# Redesigning a minibinder against a DUF3277 family protein

The target is a DUF3277 family protein from Ammoniphilus.

Target sequence: MQLKDKSLNGVVQTFTLVDSTLTQQGFKRCGKVDAVTYQLNIQDSATQSMYTLIIPTRLESSSSSSPFMVRIGKPLLKKDGRTHKLKPSLKIPESILSAVQSKIAEIADYLQVQK

Starting binder sequence: MSAEDRLLARLRAAFRRAFRRRFGRDVPPDARIRAWVDARGRLSAVVEAPARSRGESAQLYVFRELERELAELSERLRRQ

Modelled complex:
């Protein structure tokens, strides 16, 4: 499921700043430089369901004389390790969405304040 | 120490007990706990536990059942 996100989607920044910001915020880096994703585990205490917030990035530019630039894509939320786009009866609790949106906003503030 | 500070300390301890009951372990001492009352009057909390080892993600635990336990605790404290 893709999340509404106007604060992170399309942000272009150096790989170093994006990587340090997301790992400092508790995300695990997955994949390789041209297709890095950042993943954060979220658990609903009421149901014990596991969610994963995924922030995709892709290489925007690189050269030997400049830092790697990456573009942040649309954040995704998976339940129990799967994207549930074929089962519309699966609802994401409002408290989970609120926590995800709060974390996304916090990351966006860090990235926009840090040059 | 004010009466509000003592109530907040009791509420914080109730969060830690609820976490232990749900997950079978104590809240890590370096975890961040944020709590708020939503528009429907329900108490929600997020417990952010840092990554347990390098290469693992942090764990965000979203708590939305604390309202019942805290409401019960608040009522019991007022009756005493």
């Amino acid at each position: 499921m893709q999340l509404k996100d106007k604060s992170l989607n399309g942000v272009v920044q150096t790989f170093t700043l994006v990587d340090s910001t997301l790992t400092q915020q508790g995300f695990k880096r997955c994949g390789k430089v041209d297709a890095v994703t950042y993943q954060l585990n979220i658990q609903d205490s009421a149901t014990q369901s596991m969610y994963t917030l995924i922030i995709p990035t892709r290489l925007e530019s690189s050269s030997s004389s400049s830092p790697f630039m990456v573009r942040i894509g649309k954040p995704l939320l998976k339940k129990d390790g799967r994207t549930h786009k074929l089962k519309p009866s699966l609802k994401i609790p409002e408290s989970i969405l609120s926590a995800v949106q709060s974390k996304i906003a916090e990351i966006a503030d860090y990235l926009q304040v840090q040059k | 120490m004010s009466a509000e500070d003592r109530l907040l300390a009791r509420l914080r301890a109730a969060f830690r007990r609820a976490f232990r009951r749900r997950f079978g372990r104590d809240v890590p001492p370096d975890a961040r706990i944020r709590a708020w009352v939503d528009a429907r009057g329900r108490l929600s909390a997020v417990v952010e536990a840092p990554a347990r080892s390098r290469g693992e993600s942090a764990q965000l635990y979203v708590f939305r059942e604390l309202e019942r336990e805290l409401a019960e605790l608040s009522e019991r404290l007022r009756r005493q």

Every structure and every effect on binding described here is a computational prediction, and none has been measured.

## 1. Q59T + L60I

The starting design is the first reference, and both changes sit in its third strand. Binder Q59 rests against target N41, while L60 touches target L40 and I42 and forms backbone hydrogen bonds with N41 and Q43.

The variant is predicted to bind far more tightly and becomes the reference. Both new residues keep the old contacts, and I60 also reaches target K103. Nearby, binder G55 and S57 engage target K28, although binder E48 now lies near the like-charged target E106. Threonine and isoleucine branch at the beta carbon and favor extended backbones, so they may steady the strand that pairs with the target. Their contributions cannot be separated.

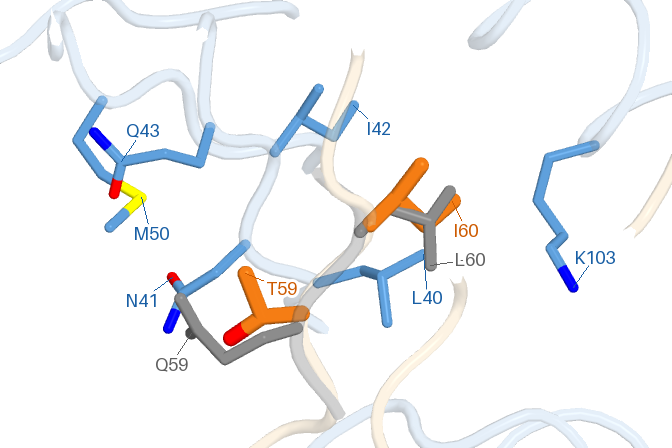
L60I and Q59T beside target L40, N41, I42, Q43, M50 and K103, with old side chains in gray, new ones in orange and target residues in blue. The close-ups each come from a single predicted structure, whose polar contacts are dashed; a bond that most other predictions lack is treated as absent in the text.

## 2. S57A

Binder S57, in the loop before the third strand, touches target K28 and hydrogen-bonds to target N41.

The computed call for S57A is that binding is flat, so the reference stays. Alanine gives up those contacts and settles against target L40. A small nonpolar contact may make up for the lost hydroxyl.

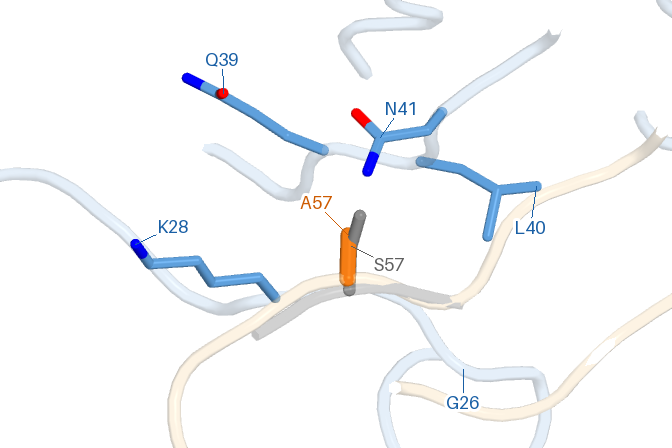
S57A among target G26, K28, Q39, L40 and N41.

## 3. F23Y + A58S

F23, in the binder's first helix, lies against target Q43 and S45. Loop residue A58 touches target G26 and forms backbone hydrogen bonds with G26 and N41.

With both changes, binding is expected to stay level, and neither is kept. Y23 adds a hydrogen bond to target Q43, S58 preserves alanine's contacts, and binder S57 shifts its packing from target K28 to L40. The extra hydrogen bond may only repay the cost of displacing water.

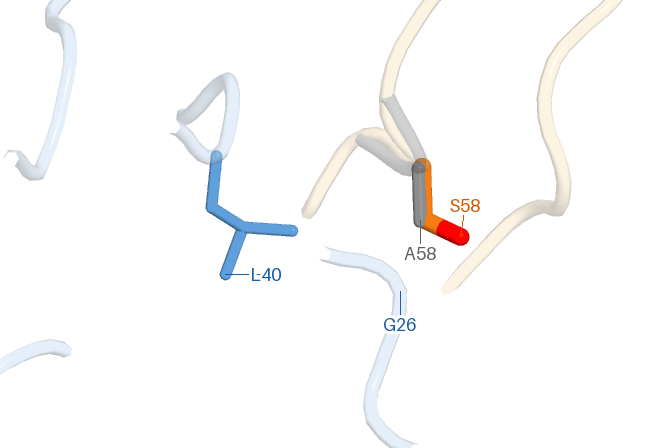
A58S beside target G26 and L40.

## 4. W36F + Y61W + R64K

W36, in the binder's first strand, hydrogen-bonds to target S98 and covers S98, A99 and S102 along a helix. Third-strand Y61 touches target Q43. Loop residue R64 forms a salt bridge with target D44 and rests on P93 and S95.

The modelled complex binds far less tightly than the reference, which stays. The binder cannot be placed reliably, so there are no new contacts to read. Phenylalanine lacks tryptophan's hydrogen-bond donor, tryptophan is bulkier than tyrosine, and lysine lacks arginine's broad, flat tip. Any of these could contribute.

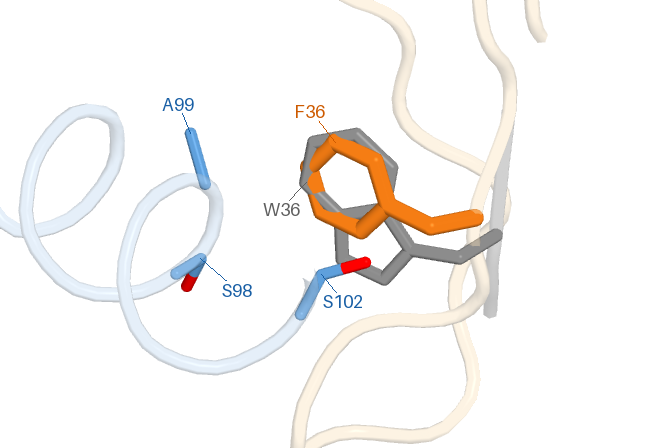
W36F beside target S98, A99 and S102.

## 5. S44H

Binder S44, in the second strand, only grazes target S98.

Here the prediction is that binding goes up, and S44H joins the reference. Histidine also makes little contact with S98. Elsewhere, binder E67 gains a hydrogen bond to target S95, while binder R22 leaves target S45 and F23 leaves Q43 and S45. The larger side chain may adjust how the binder sits, but its own contacts do not explain the gain.

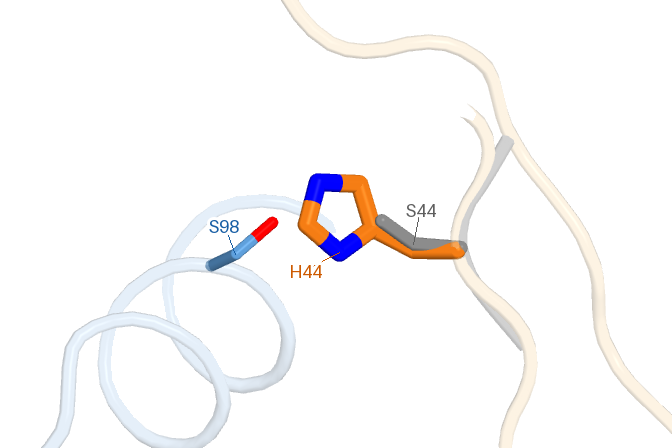
S44H next to target S98.

## 6. L11I + S57A + E67D

L11, in the binder's first helix, has no lasting contact with the target. Loop residue S57 touches target K28 and hydrogen-bonds to N41, and second-helix E67 hydrogen-bonds to target S95.

Once these changes are made, binding is expected to increase, and all three are carried forward. I11 stays off the interface, A57 only skims the target around K28 and N41, and D67 hardly reaches S95. Since hydrogen bonds are lost, the contacts do not account for the improvement. S57A alone is neutral in variant 2, which hints at the other changes or the combination, though that comparison uses an earlier reference.

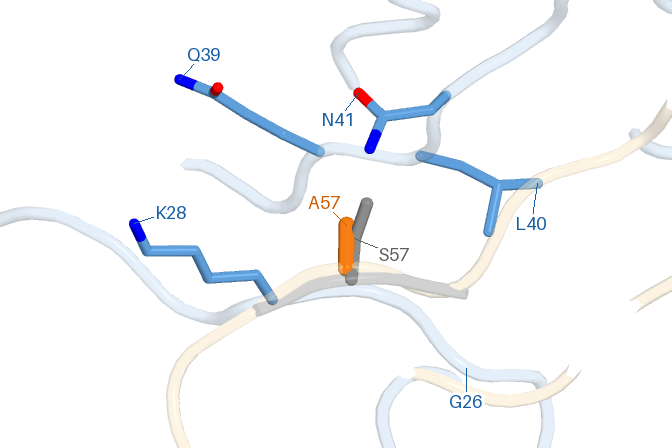
S57A with target G26, K28, Q39, L40 and N41 around it.

## 7. D26P

D26 lies in the loop after the binder's first helix and makes no stable target contact.

The D26P variant is predicted to bind less tightly than the reference and is dropped. Proline does not engage the target either. However, binder R34 loses its packing against target S102, and binder E65 against S45 and A46, while binder R22 gains a hydrogen bond to the S45 backbone. Proline restricts backbone geometry, so it may reshape the loop and shift the binder.

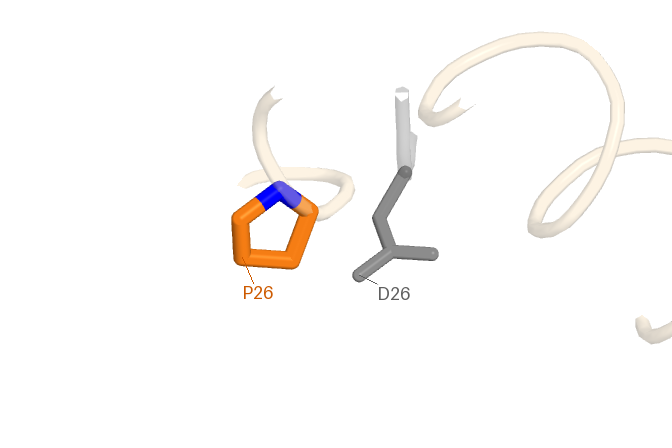
D26P, with the old binder superimposed on the new placement and no target residue near enough to draw.

## 8. A9R + R10E + A49V

Binder A9 and R10 belong to the first helix, and A49 to the second strand. None is in steady contact with the target.

The computed call is no real difference in binding, so the reference is retained. The new residues also stay clear of the target, which probably explains why the rearranged charges and added bulk are tolerated.

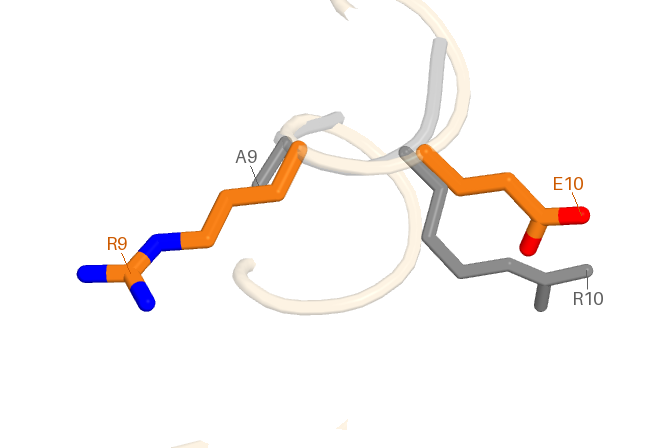
A9R and R10E, with no target residue close enough to show.

## 9. R12E

R12 is another residue of the binder's first helix without a persistent target contact.

With R12E in place, binding is expected to match the reference, and the change is not kept. Glutamate finds no partner on the target, so the charge reversal is probably too remote to matter.

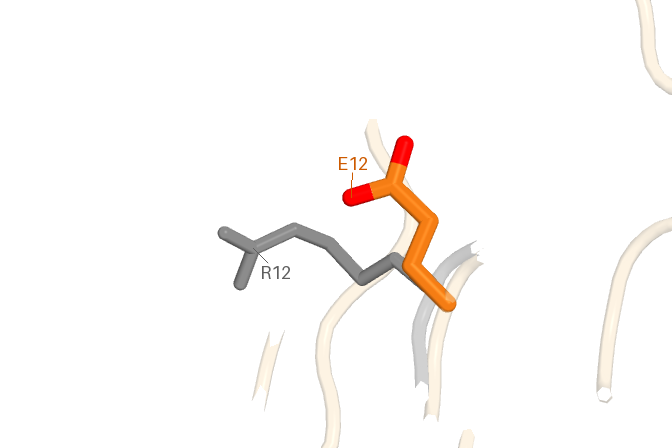
R12E, with no target residue within drawing distance.

## 10. A9R + R10E + F15M

All three changes fall in the binder's first helix, at residues that have no regular contact with the target.

This variant is modelled to bind less tightly, leaving the reference unchanged. The new residues remain off the interface. Binder F23 regains target S45, but R34 and E65 lose the same packing as in variant 7. Because A9R + R10E is tolerated in variant 8, F15M is the likeliest cause, though it is not tested alone. Replacing a rigid ring with a flexible chain may loosen the binder's core.

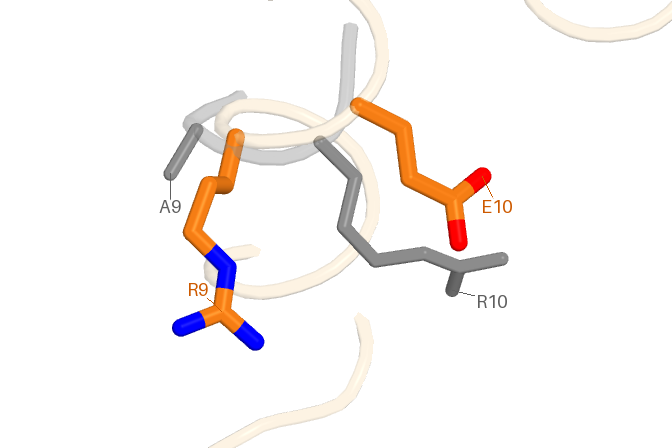
A9R and R10E, with the old binder overlaid on the new placement and no target residue close enough to appear.

## 11. R10E + R12E + V47I

Binder R10 and R12 sit in the first helix and V47 in the second strand, all without stable target contacts.

The prediction is that binding drops sharply, and the variant is set aside. None of the new residues engages the target. Binder R22 and F23 gain contacts around target Q43 and S45, while R34 loses its packing on target S102 and E65 on S45. Each charge reversal is tolerated in an earlier variant, so the extra carbon of I47 may crowd the fold. The two added acids could also act together, and this variant cannot distinguish those explanations.

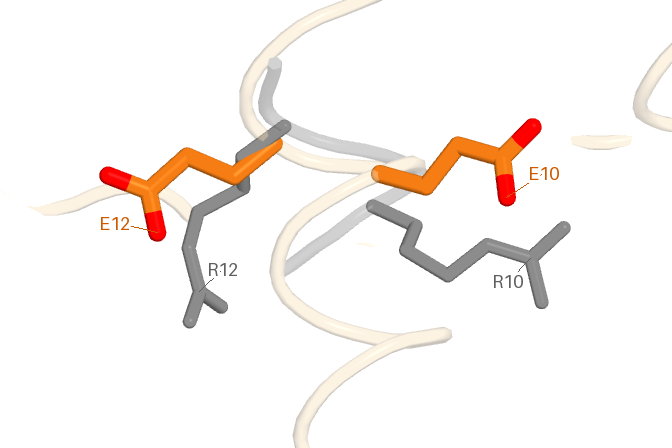
R10E and R12E, with the old binder aligned to the new placement and no target residue near enough to show.

## 12. E65K

Binder E65, in the loop after the third strand, hydrogen-bonds to target S45 and lies against S45 and A46.

After this change, binding is expected to decrease, so E65 stays. Lysine holds no lasting contact with the target. Glutamate can accept a hydrogen bond where lysine's charged amine cannot, and losing that bond along with the packing probably explains the decline.

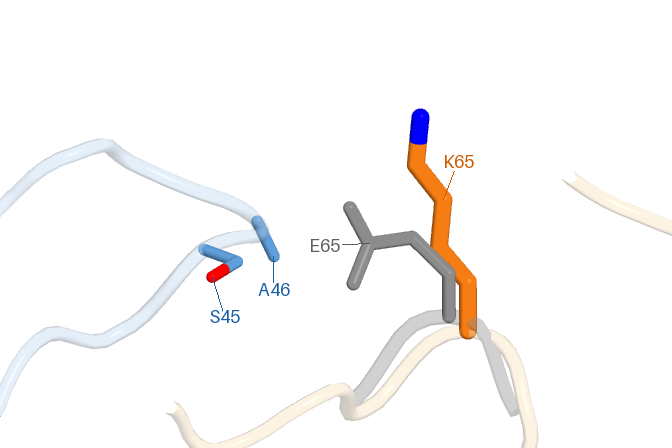
E65K beside target S45 and A46.

## 13. R40E + E56D + R64L

These changes all lie in binder loops. R40 forms a salt bridge with target E94, and E56 just brushes target K28. R64 pairs with target D44 and also lies against A46, P93 and S95.

The variant is predicted to bind far less tightly than the reference and is discarded. E40 now faces E94 with the same charge, while D56 remains marginal. L64 still touches D44, P93 and S95 but loses A46 and the salt bridge. Binder R34 and E65 lose packing too. Removing two salt bridges and adding a repulsion is a plausible cause, although no single change is isolated.

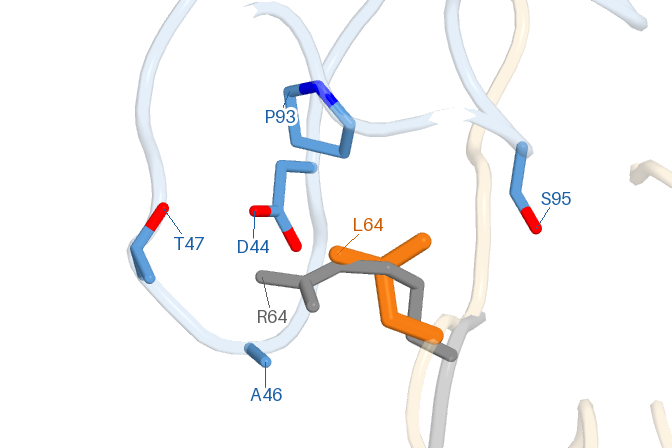
R64L among target D44, A46, T47, P93 and S95.

## 14. L7A

L7, early in the binder's first helix, makes no consistent target contact.

For L7A, computed binding is flat, and the reference stands. Alanine also stays off the target, but the salt bridge between binder R40 and target E94 disappears. That bridge may therefore be dispensable, suggesting that variant 13 suffers from more than its loss.

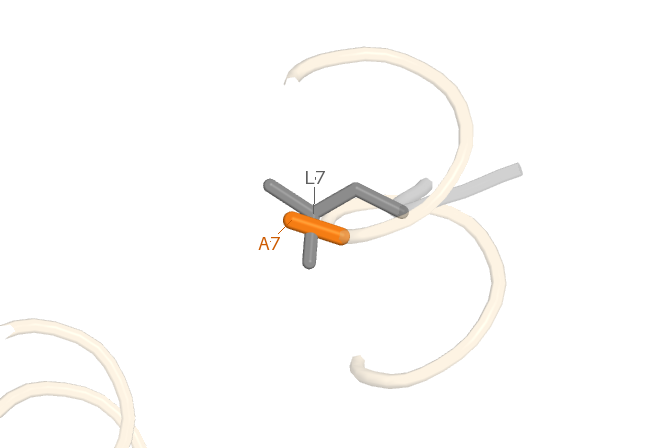
L7A, with no target residue close enough to draw.

## 15. E48W + A57M + V62F

E48, in the binder's second strand, forms a salt bridge with target K103 and lies near target E106. Loop residue A57 lightly touches the surface around target N41. Third-strand V62 makes backbone hydrogen bonds with target Q43 and S45 and fits against S95 and I96.

With these three changes, binding is expected to fall steeply, and none is kept. No dependable arrangement of the complex emerges, so the new contacts are unknown. All three side chains grow, and tryptophan cannot form the salt bridge. Phenylalanine may also be too large for valine's place, but the blame cannot be assigned.

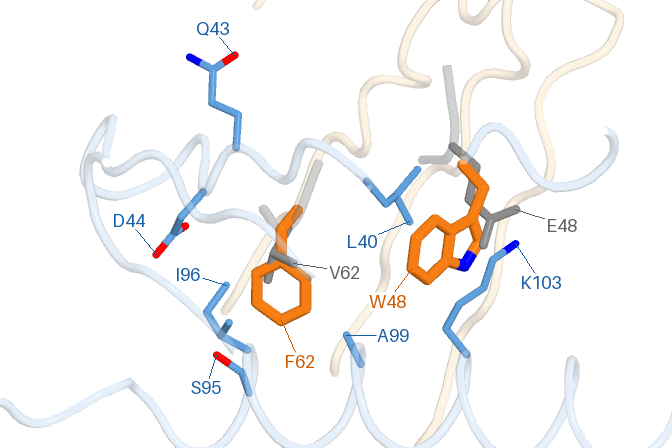
V62F and E48W with target L40, Q43, D44, S95, I96, A99 and K103.

## 16. I60V

Binder I60, in the third strand, contacts target L40, I42 and K103 while its backbone pairs with N41 and Q43.

The I60V complex is predicted to bind less tightly than the reference, so isoleucine stays. Valine keeps the backbone bonds and the L40 and I42 contacts but no longer reaches K103. Binder R34 and E65 again lose packing as R22 moves onto target S45. Valine is also beta-branched, so branching alone seems insufficient, and isoleucine's extra carbon probably helps fill this site.

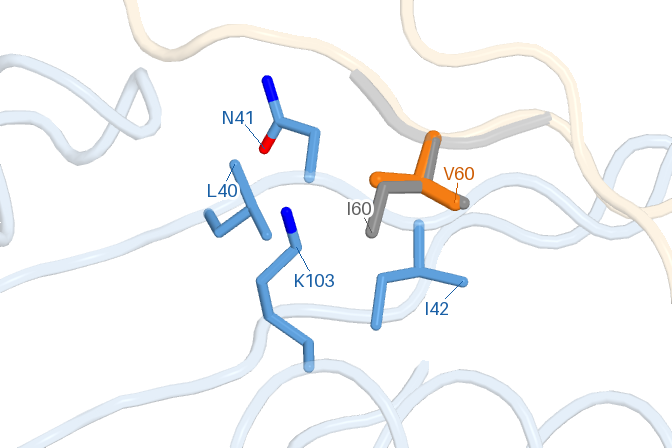
I60V beside target L40, N41, I42 and K103.

## The final design and what the target wants

The best design is variant 6, which carries L11I + S44H + S57A + Q59T + L60I + E67D and is predicted to bind far more tightly than the start.

Final binder sequence: MSAEDRLLARIRAAFRRAFRRRFGRDVPPDARIRAWVDARGRLHAVVEAPARSRGEAATIYVFRELDRELAELSERLRRQ

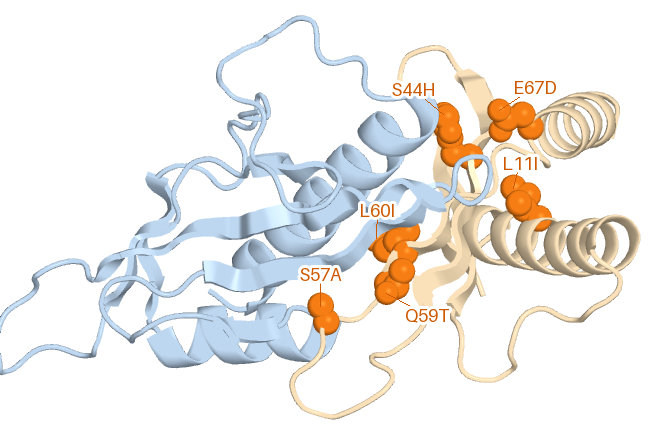
The whole final complex, with the target in pale blue, the binder in pale orange and side chains that differ from the start as orange spheres.

The predictions favor a binder whose residues 58 to 62 pair, backbone to backbone, with target N41, Q43 and S45. Isoleucine does best at binder position 60, alongside T59, and compact V62 fits against target S95 and I96. Just beyond, the models favor a positive R64 against target D44 and a hydrogen-bond acceptor, E65, against target S45.

Along the target helix, binder W36 covers S98, A99 and S102, and binder H44, preferred over serine, rests on S98 in the final model. Complementary charges surround them: binder R32 and R34 meet target E106, binder R40 and R42 meet target E94, and binder E48 meets target K103. Support for most of these pairings comes from modelled contacts or grouped changes.

The predictions disfavor valine at binder position 60, lysine at 65 and proline at 26. Less specifically, they warn against adding bulk at 48, 57 and 62 together, replacing W36, Y61 and R64 together, or removing the positive charges facing target D44 and E94. Several first-helix positions tolerate change, but variants containing F15M or V47I lose predicted affinity, so residues that may support the fold deserve care even when they do not touch the target.